User: A histidine sits in a loop of this target, a lipoyl-binding domain-containing protein from Bacteroidota, and faces a nanobody. How do the two meet?

The target sequence is: MKYDILVTEQGEYKTTFSRKYLIRKNYAPLNIKNVISAIPGTIIKLNIALKDEVAEGDVLLELDAMKMHNKILAPMSGIIKSIHVTEGVRVPKNFLMVEFE

The starting nanobody is: QVQLVESGGGVVQPGRSLRLSCAASGSISDIDTMGWYRQAPGKQRELVASIAIANDLANYADSVKGRFTISRDNSKNTMYLQMNSLKPEDTAVYYCYALTARRGYSYSSSQGDYWGQGTQVTVSS

Structure prediction before any mutation:
Amino acid sequence: MKYDILVTEQGEYKTTFSRKYLIRKNYAPLNIKNVISAIPGTIIKLNIALKDEVAEGDVLLELDAMKMHNKILAPMSGIIKSIHVTEGVRVPKNFLMVEFE
Amino acid sequence: QVQLVESGGGVVQPGRSLRLSCAASGSISDIDTMGWYRQAPGKQRELVASIAIANDLANYADSVKGRFTISRDNSKNTMYLQMNSLKPEDTAVYYCYALTARRGYSYSSSQGDYWGQGTQVTVSS
């Protein structure tokens, strides 16, 4: 199964969920305030600092994954509450990178 | 302005535990996030765990979830990494890091602003 590397707040754009899976997860809402790595990669550039105000769609950081230079976009407008990654370090899959207030 | 000193590394057998410490000194009021990364020979540095100072939100790499626990003692300005059920794959130099609040990253510090000298963890039979 293949998924796009979209740092999305929802993940529900995958339309392959079975009925049984959806029932099991129906009270696990997406937390768009948490920007989580979808695949492992190396932080090339960090475009934000703590307490920055960003707009939805602004580039938060750039990740080198599988020889692709991926821009990770803000899923919402808001203020940067925490940053858990640093430039030059490899981020594993499913690691919280940025948290919004 | 921030100094970080790691300790607690060593050589242990698989399945054993170690506790790493990271003592912070200097301008520590500016620290907003602390964490650990590790580097095995021939590999890139990889993030292991982090903790946000404001709310103690802890975050772990999948490879260590359930085995490693990050914590801090605010009264001692010390962060800990409790490493249980150690595996040979955990062998690496472990570095603590601290990220400080910087407007627009004007410092140009690209690697978490500050890091320690590292402490070696070796897991082998």

Advisor: That histidine is the target's H84, and the nanobody's T33, S50 and Y97 surround it. Nearby, framework residue L47 lies against the target's V85, V89, V91 and F95. Numbering is sequential along each chain, not an antibody scheme. All structures and outcomes here are computed, with none measured by experiment.

User: Take the nanobody variant S50F/Y105M. S50 in CDR2 rests on the target's H84 and hydrogen-bonds to it, while Y105 in CDR3 has no lasting contact.

Advisor: Computed binding goes down, and no reliable complex emerges. Phenylalanine lacks serine's hydroxyl and may crowd the histidine, though Y105M could contribute. The starting design remains the running best.

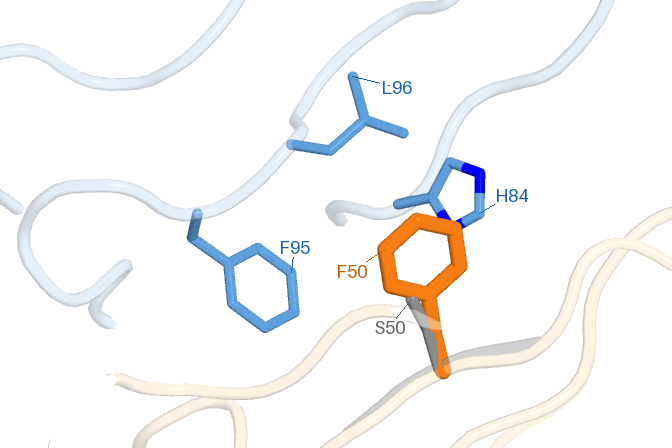
S50F overlaid on the earlier pose near target H84, F95 and L96, with the old side chain gray, the new one orange and target residues blue. Only one of the repeated predictions is pictured each time, with dashes for its possible hydrogen bonds; the discussion ignores those that don't recur across predictions.

User: What about A52V/L99F? A52 in CDR2 grazes the target's S82 and H84, and L99 in CDR3 leans on its I83.

Advisor: Predicted binding is weaker, and the binding mode is uncertain. Both substitutions add bulk near the same stretch of target, so crowding is plausible. Neither is kept.

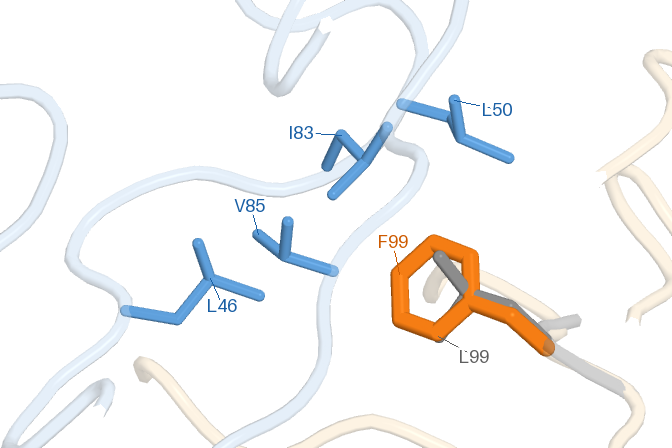
L99F overlaid on the earlier pose, with target L46, L50, I83 and V85.

User: G104D/G112P replaces two CDR3 glycines. G104 brushes the target's A49 and D52, and G112's backbone hydrogen-bonds to its T86.

Advisor: The pair is predicted to be deleterious and is dropped. The nanobody cannot be placed reliably. Proline restricts the backbone and lacks an amide hydrogen, while aspartate might be repelled by the target's D52; either could be responsible.

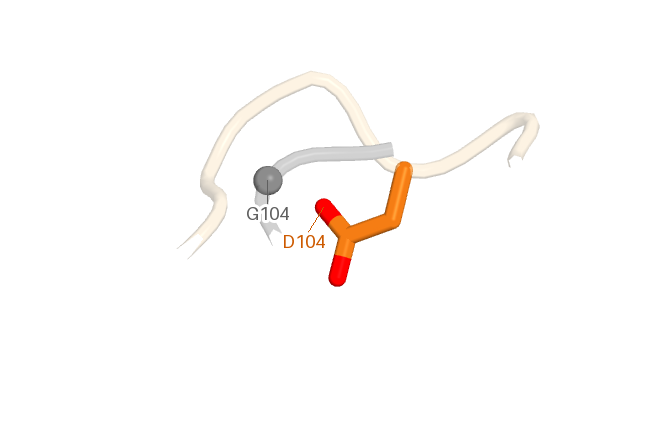
G104D overlaid on the earlier pose, with no target residue close enough to draw.

User: And N55D/D113A? N55 in CDR2 lightly touches the target's K81 and E99, and D113 in CDR3 has no regular partner.

Advisor: Computed binding goes up, making this the running best. D55 forms a salt bridge with the target's K81, though it also lies near the like-charged E99. A113 skims the target's T86, and the nanobody's S109 now rests against E87. The salt bridge is a likely contributor, but it isn't tested alone.

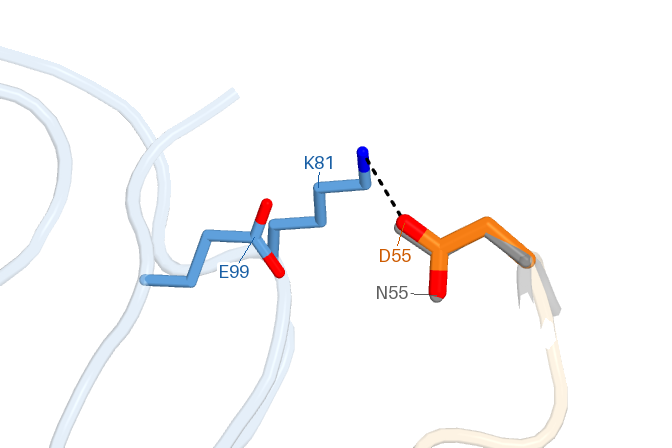
N55D beside target K81 and E99.

User: How does Y97L/R102S fare? In CDR3, Y97 hydrogen-bonds to the backbone of the target's H84. R102 bonds to the backbone of its I48 and lies against A49.

Advisor: Predicted binding is weaker, with no dependable arrangement of the chains, so both are discarded. Leucine has no hydroxyl and serine lacks arginine's reach, so both bonds are probably lost.

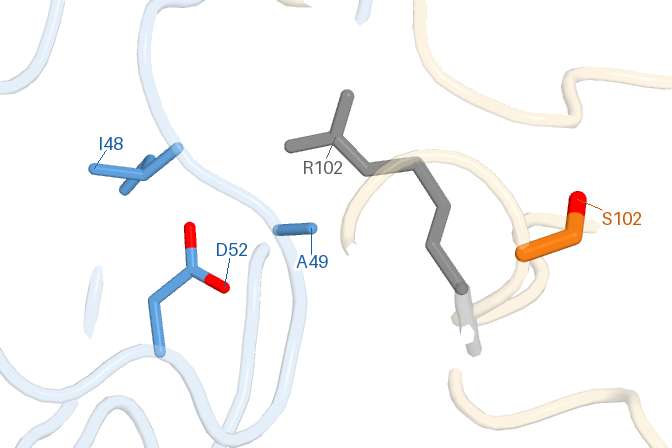
R102S overlaid on the earlier pose, with target I48, A49 and D52.

User: N59R is a single substitution in CDR2. N59 sits against the target's F95 and L96 and hydrogen-bonds to the L96 backbone.

Advisor: Computed binding goes down sharply, and the modelled complex becomes unreliable. Asparagine seems the right length to reach the backbone beside two hydrophobic side chains, where a long, charged arginine probably fits poorly. N59 stays.

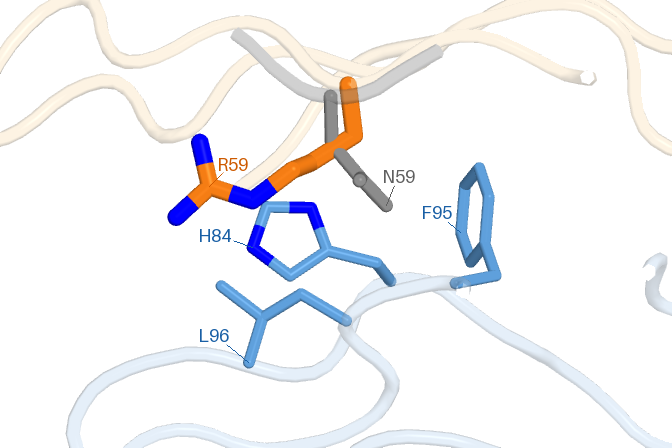
N59R with target H84, F95 and L96.

User: Consider T33V/A101N/S109P. T33 in CDR1 touches the target's H84 and hydrogen-bonds to its I83 backbone. In CDR3, A101 grazes the target's L50, and S109 both touches and bonds to its E87.

Advisor: The trio is predicted to be beneficial and becomes the running best. V33 still lies against H84 but loses the hydrogen bond, N101 only grazes L50, and P109 has no lasting contact. The nanobody's L99 also leaves the target's I83. These contacts don't explain the gain, though proline might stiffen the loop helpfully.

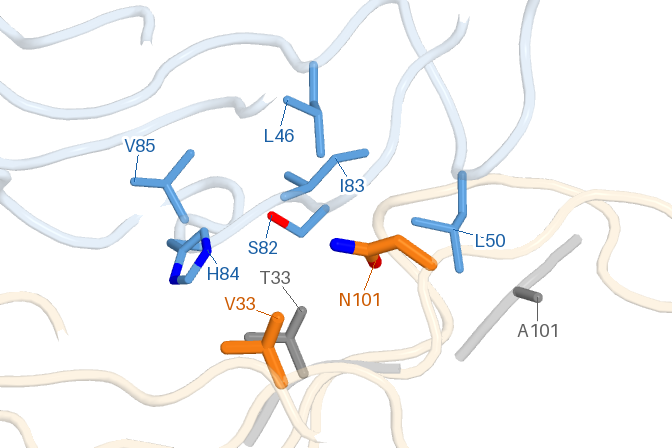
T33V and A101N with target L46, L50, S82, I83, H84 and V85.

User: What does G112K do? By now, G112 has no steady contact with the target.

Advisor: Predicted binding is stronger, and the substitution is carried forward. K112 has no steady contact either, but the nanobody's N101 now rests on the target's I83 and bonds to its backbone, while P109 meets the target's N47. The effect looks indirect: replacing a flexible glycine may settle CDR3.

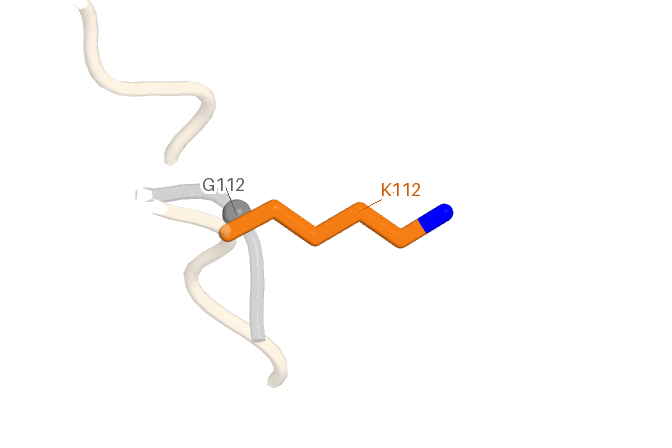
G112K, with no target residue close enough to draw.

User: Then V33L, where V33 lies against the target's H84?

Advisor: It is predicted to be neutral, so the running best keeps valine. L33 also touches H84, but the nanobody's S50 and L99 no longer nestle against that histidine, and L99 leaves the target's V85. The larger side chain seems to take over space from its neighbours without net gain.

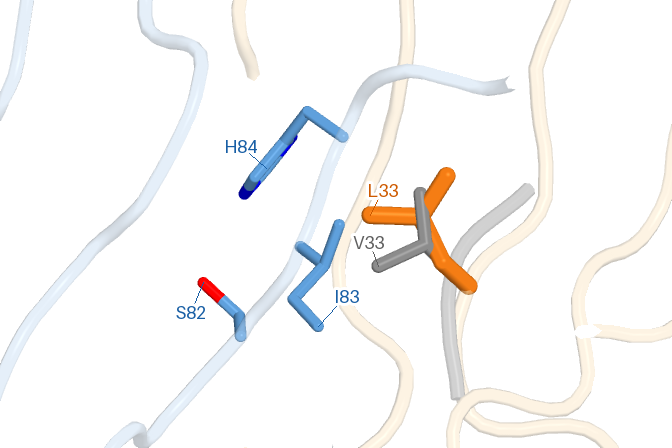
V33L with target S82, I83 and H84.

User: What about N101P/R102S? N101 makes a backbone-to-backbone hydrogen bond with the target's L50, besides touching I83 and bonding to its backbone. R102 now just brushes the target's A49 and L50.

Advisor: Predicted binding is much weaker, and the variant is dropped. P101 rests on L50 without either bond, and S102 loses contact. The nanobody's Q111 shifts from the target's L46 to I83, while L99 leaves V85 and R103 leaves A49. Proline has neither a backbone amide hydrogen nor a polar side chain, a likely cause, although R102S may share the blame.

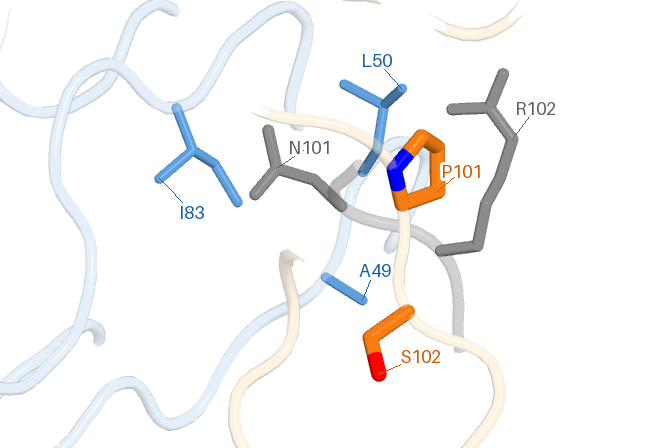
N101P and R102S with target A49, L50 and I83.

User: L99I swaps one isomer for another. In the running best, L99 lies across the target's H84, V85 and T86.

Advisor: Computed binding goes down, so leucine stays. I99 keeps only T86. The nanobody's N101 loses its bond to the target's I83 and Q111 leaves L46, although Q44 gains a bond to R90. Branching closer to the backbone probably fits this surface less well and disturbs the loop.

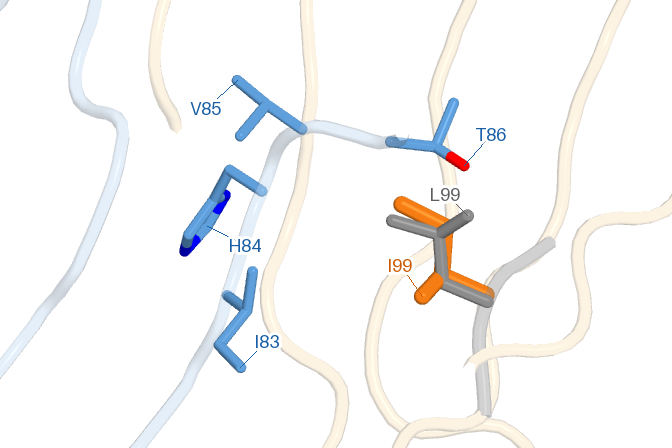
L99I with target I83, H84, V85 and T86.

User: And L57K/R103H? L57 in CDR2 touches the target's L96 and E99. R103 in CDR3 rests on its A49 and forms a salt bridge with its D52.

Advisor: Predicted binding is stronger, giving a new running best. K57 lies along the target's E99, forms a salt bridge with it and hydrogen-bonds to N34. H103 keeps A49 and holds D52 through a hydrogen bond instead. Lysine plausibly suits an acidic neighbour better than leucine does, though the two substitutions aren't separated here.

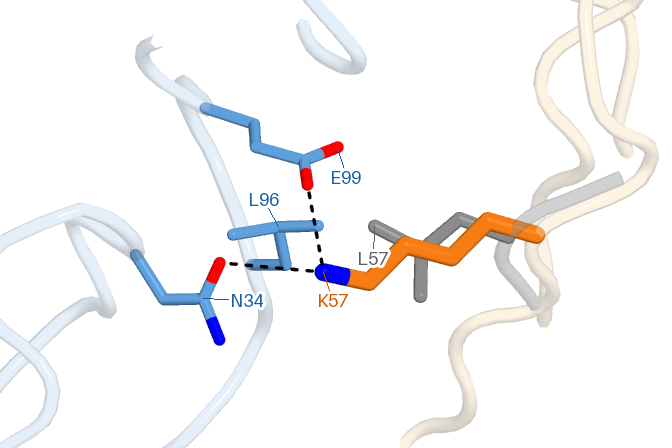
L57K with target N34, L96 and E99.

User: S50D/N101L changes the serine bonded to the target's H84 and the asparagine bonded to its L50 and I83 backbone.

Advisor: Computed binding goes down steeply, leaving no trustworthy complex, and neither is kept. Aspartate brings charge into close quarters, and leucine cannot make asparagine's side-chain bond. This pair alone can't show which matters more.

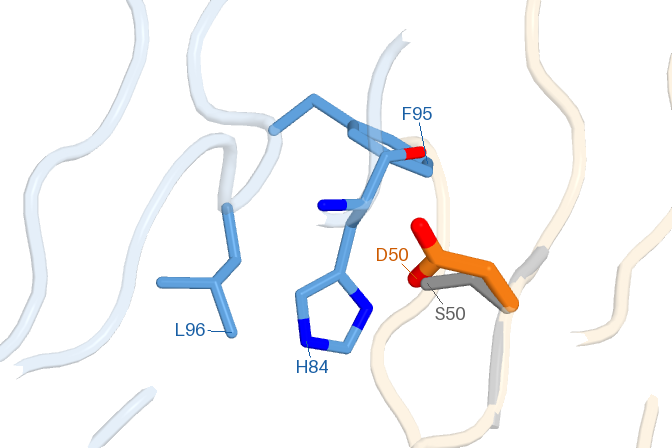
S50D overlaid on the earlier pose, with target H84, F95 and L96.

User: What does N101D do, given those same bonds from N101 to the target's L50 and I83?

Advisor: It is predicted to be deleterious, so asparagine stays. D101 touches L50 but makes neither bond. The nanobody's H103 leaves the target's A49 and Q111 loses its hold on V85 and T86, while D32 settles against L50. Aspartate has nearly asparagine's shape but cannot donate a side-chain hydrogen bond, which suggests the I83 backbone needs a donor.

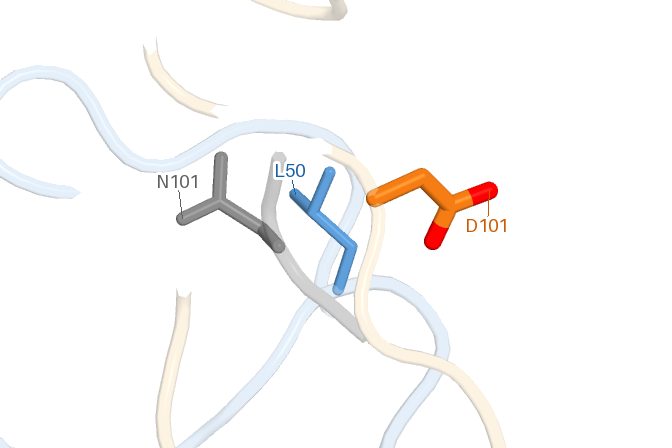
N101D near target L50, with the earlier nanobody overlaid on the new pose.

User: And S50D by itself, replacing the serine that touches and bonds to the target's H84?

Advisor: Predicted binding is far weaker, again without a reliable complex, so this substitution can do large damage without N101L. With phenylalanine also appearing in a weaker variant, the position seems to need something small and uncharged. S50 stays.

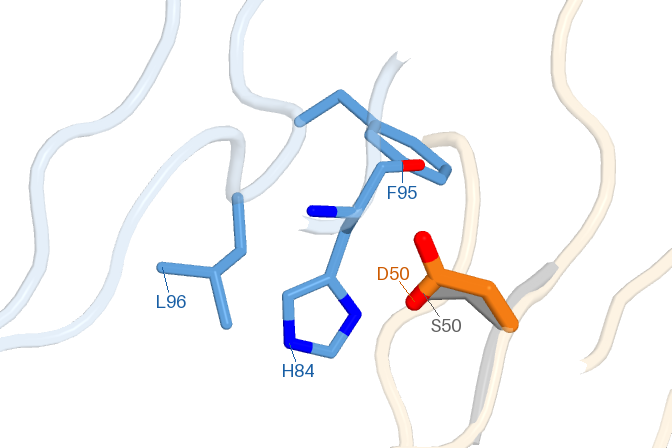
S50D alone overlaid on the earlier pose, with target H84, F95 and L96.

User: Take D32N/Y97L/N101G. D32 in CDR1 skims the target's L50, Y97 bonds to its H84 backbone, and N101 holds its L50 and I83.

Advisor: Computed binding goes down, and the running best is unchanged. N32 rests on the target's L50 and S82, and K57 gains L96, but L97 loses contact and G101 only brushes L50. The nanobody's H103 and P109 also come away from the target's N47–A49 stretch. The lost backbone bonds probably outweigh the added packing.

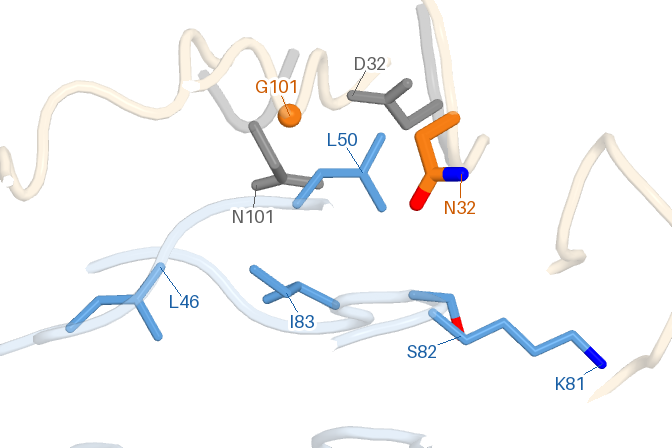
N101G and D32N with target L46, L50, K81, S82 and I83.

User: How about T100N/H103R? T100 in CDR3 has no lasting contact, and H103 lies on the target's A49 and hydrogen-bonds to its D52.

Advisor: The pair is predicted to be beneficial and is kept. R103 stays on A49 and restores the salt bridge with D52, while N100 has no steady partner. The nanobody's D32 settles on the target's L50, and L99 leaves V85. Arginine's charge probably helps, which would suggest K57 drove the earlier L57K/R103H gain, but N100 could also shape the loop.

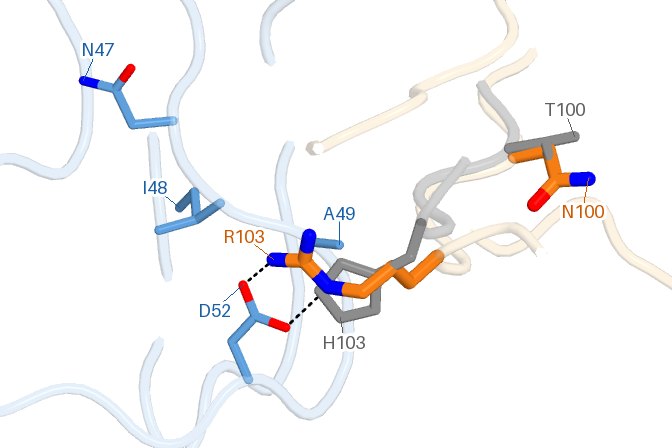
H103R and T100N with target N47, I48, A49 and D52.

User: Which design is best overall, and what does this target want?

Advisor: The best carries T33V/N55D/L57K/T100N/A101N/S109P/G112K/D113A. Its predicted binding is far stronger than the starting design's, and its interface is modelled with confidence.

Its sequence is: QVQLVESGGGVVQPGRSLRLSCAASGSISDIDVMGWYRQAPGKQRELVASIAIADDKANYADSVKGRFTISRDNSKNTMYLQMNSLKPEDTAVYYCYALNNRRGYSYSPSQKAYWGQGTQVTVSS

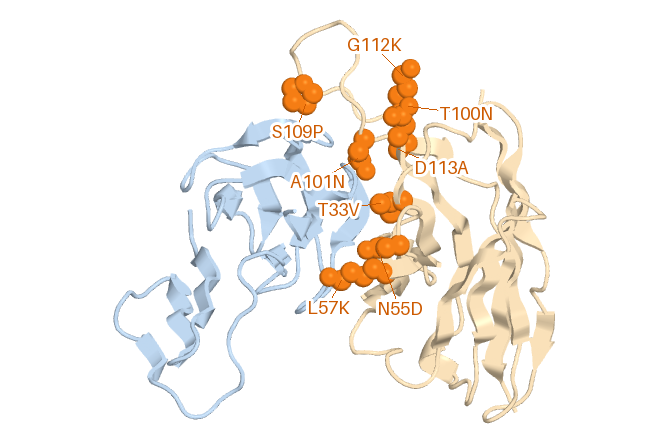
The final complex, with the target pale blue, the nanobody pale orange and side chains that differ from the start as orange spheres.

The predictions favor a close fit around the target's H84: small, uncharged S50, valine or leucine at nanobody position 33, and leucine at 99. They also favor hydrogen bonds to the target's backbone, from N59 to L96, Y97 to H84, and N101 to L50 and I83.

Around that centre, the favored designs pair opposite charges: the nanobody's D55, K57 and R103 meet the target's K81, E99 and D52, though each was changed alongside another substitution. Lysine is preferred over glycine at 112, apparently through loop shape. Framework L47 covers the target's hydrophobic patch and pairs backbones with its R90, but no variant probes it.

The predictions argue against aspartate at nanobody positions 50 and 101, arginine at 59 and isoleucine at 99. On the less direct evidence of combined substitutions, they also disfavor phenylalanine at 50 or 99, proline at 101 or 112, and giving up the side-chain hydrogen bonds of Y97 and N101.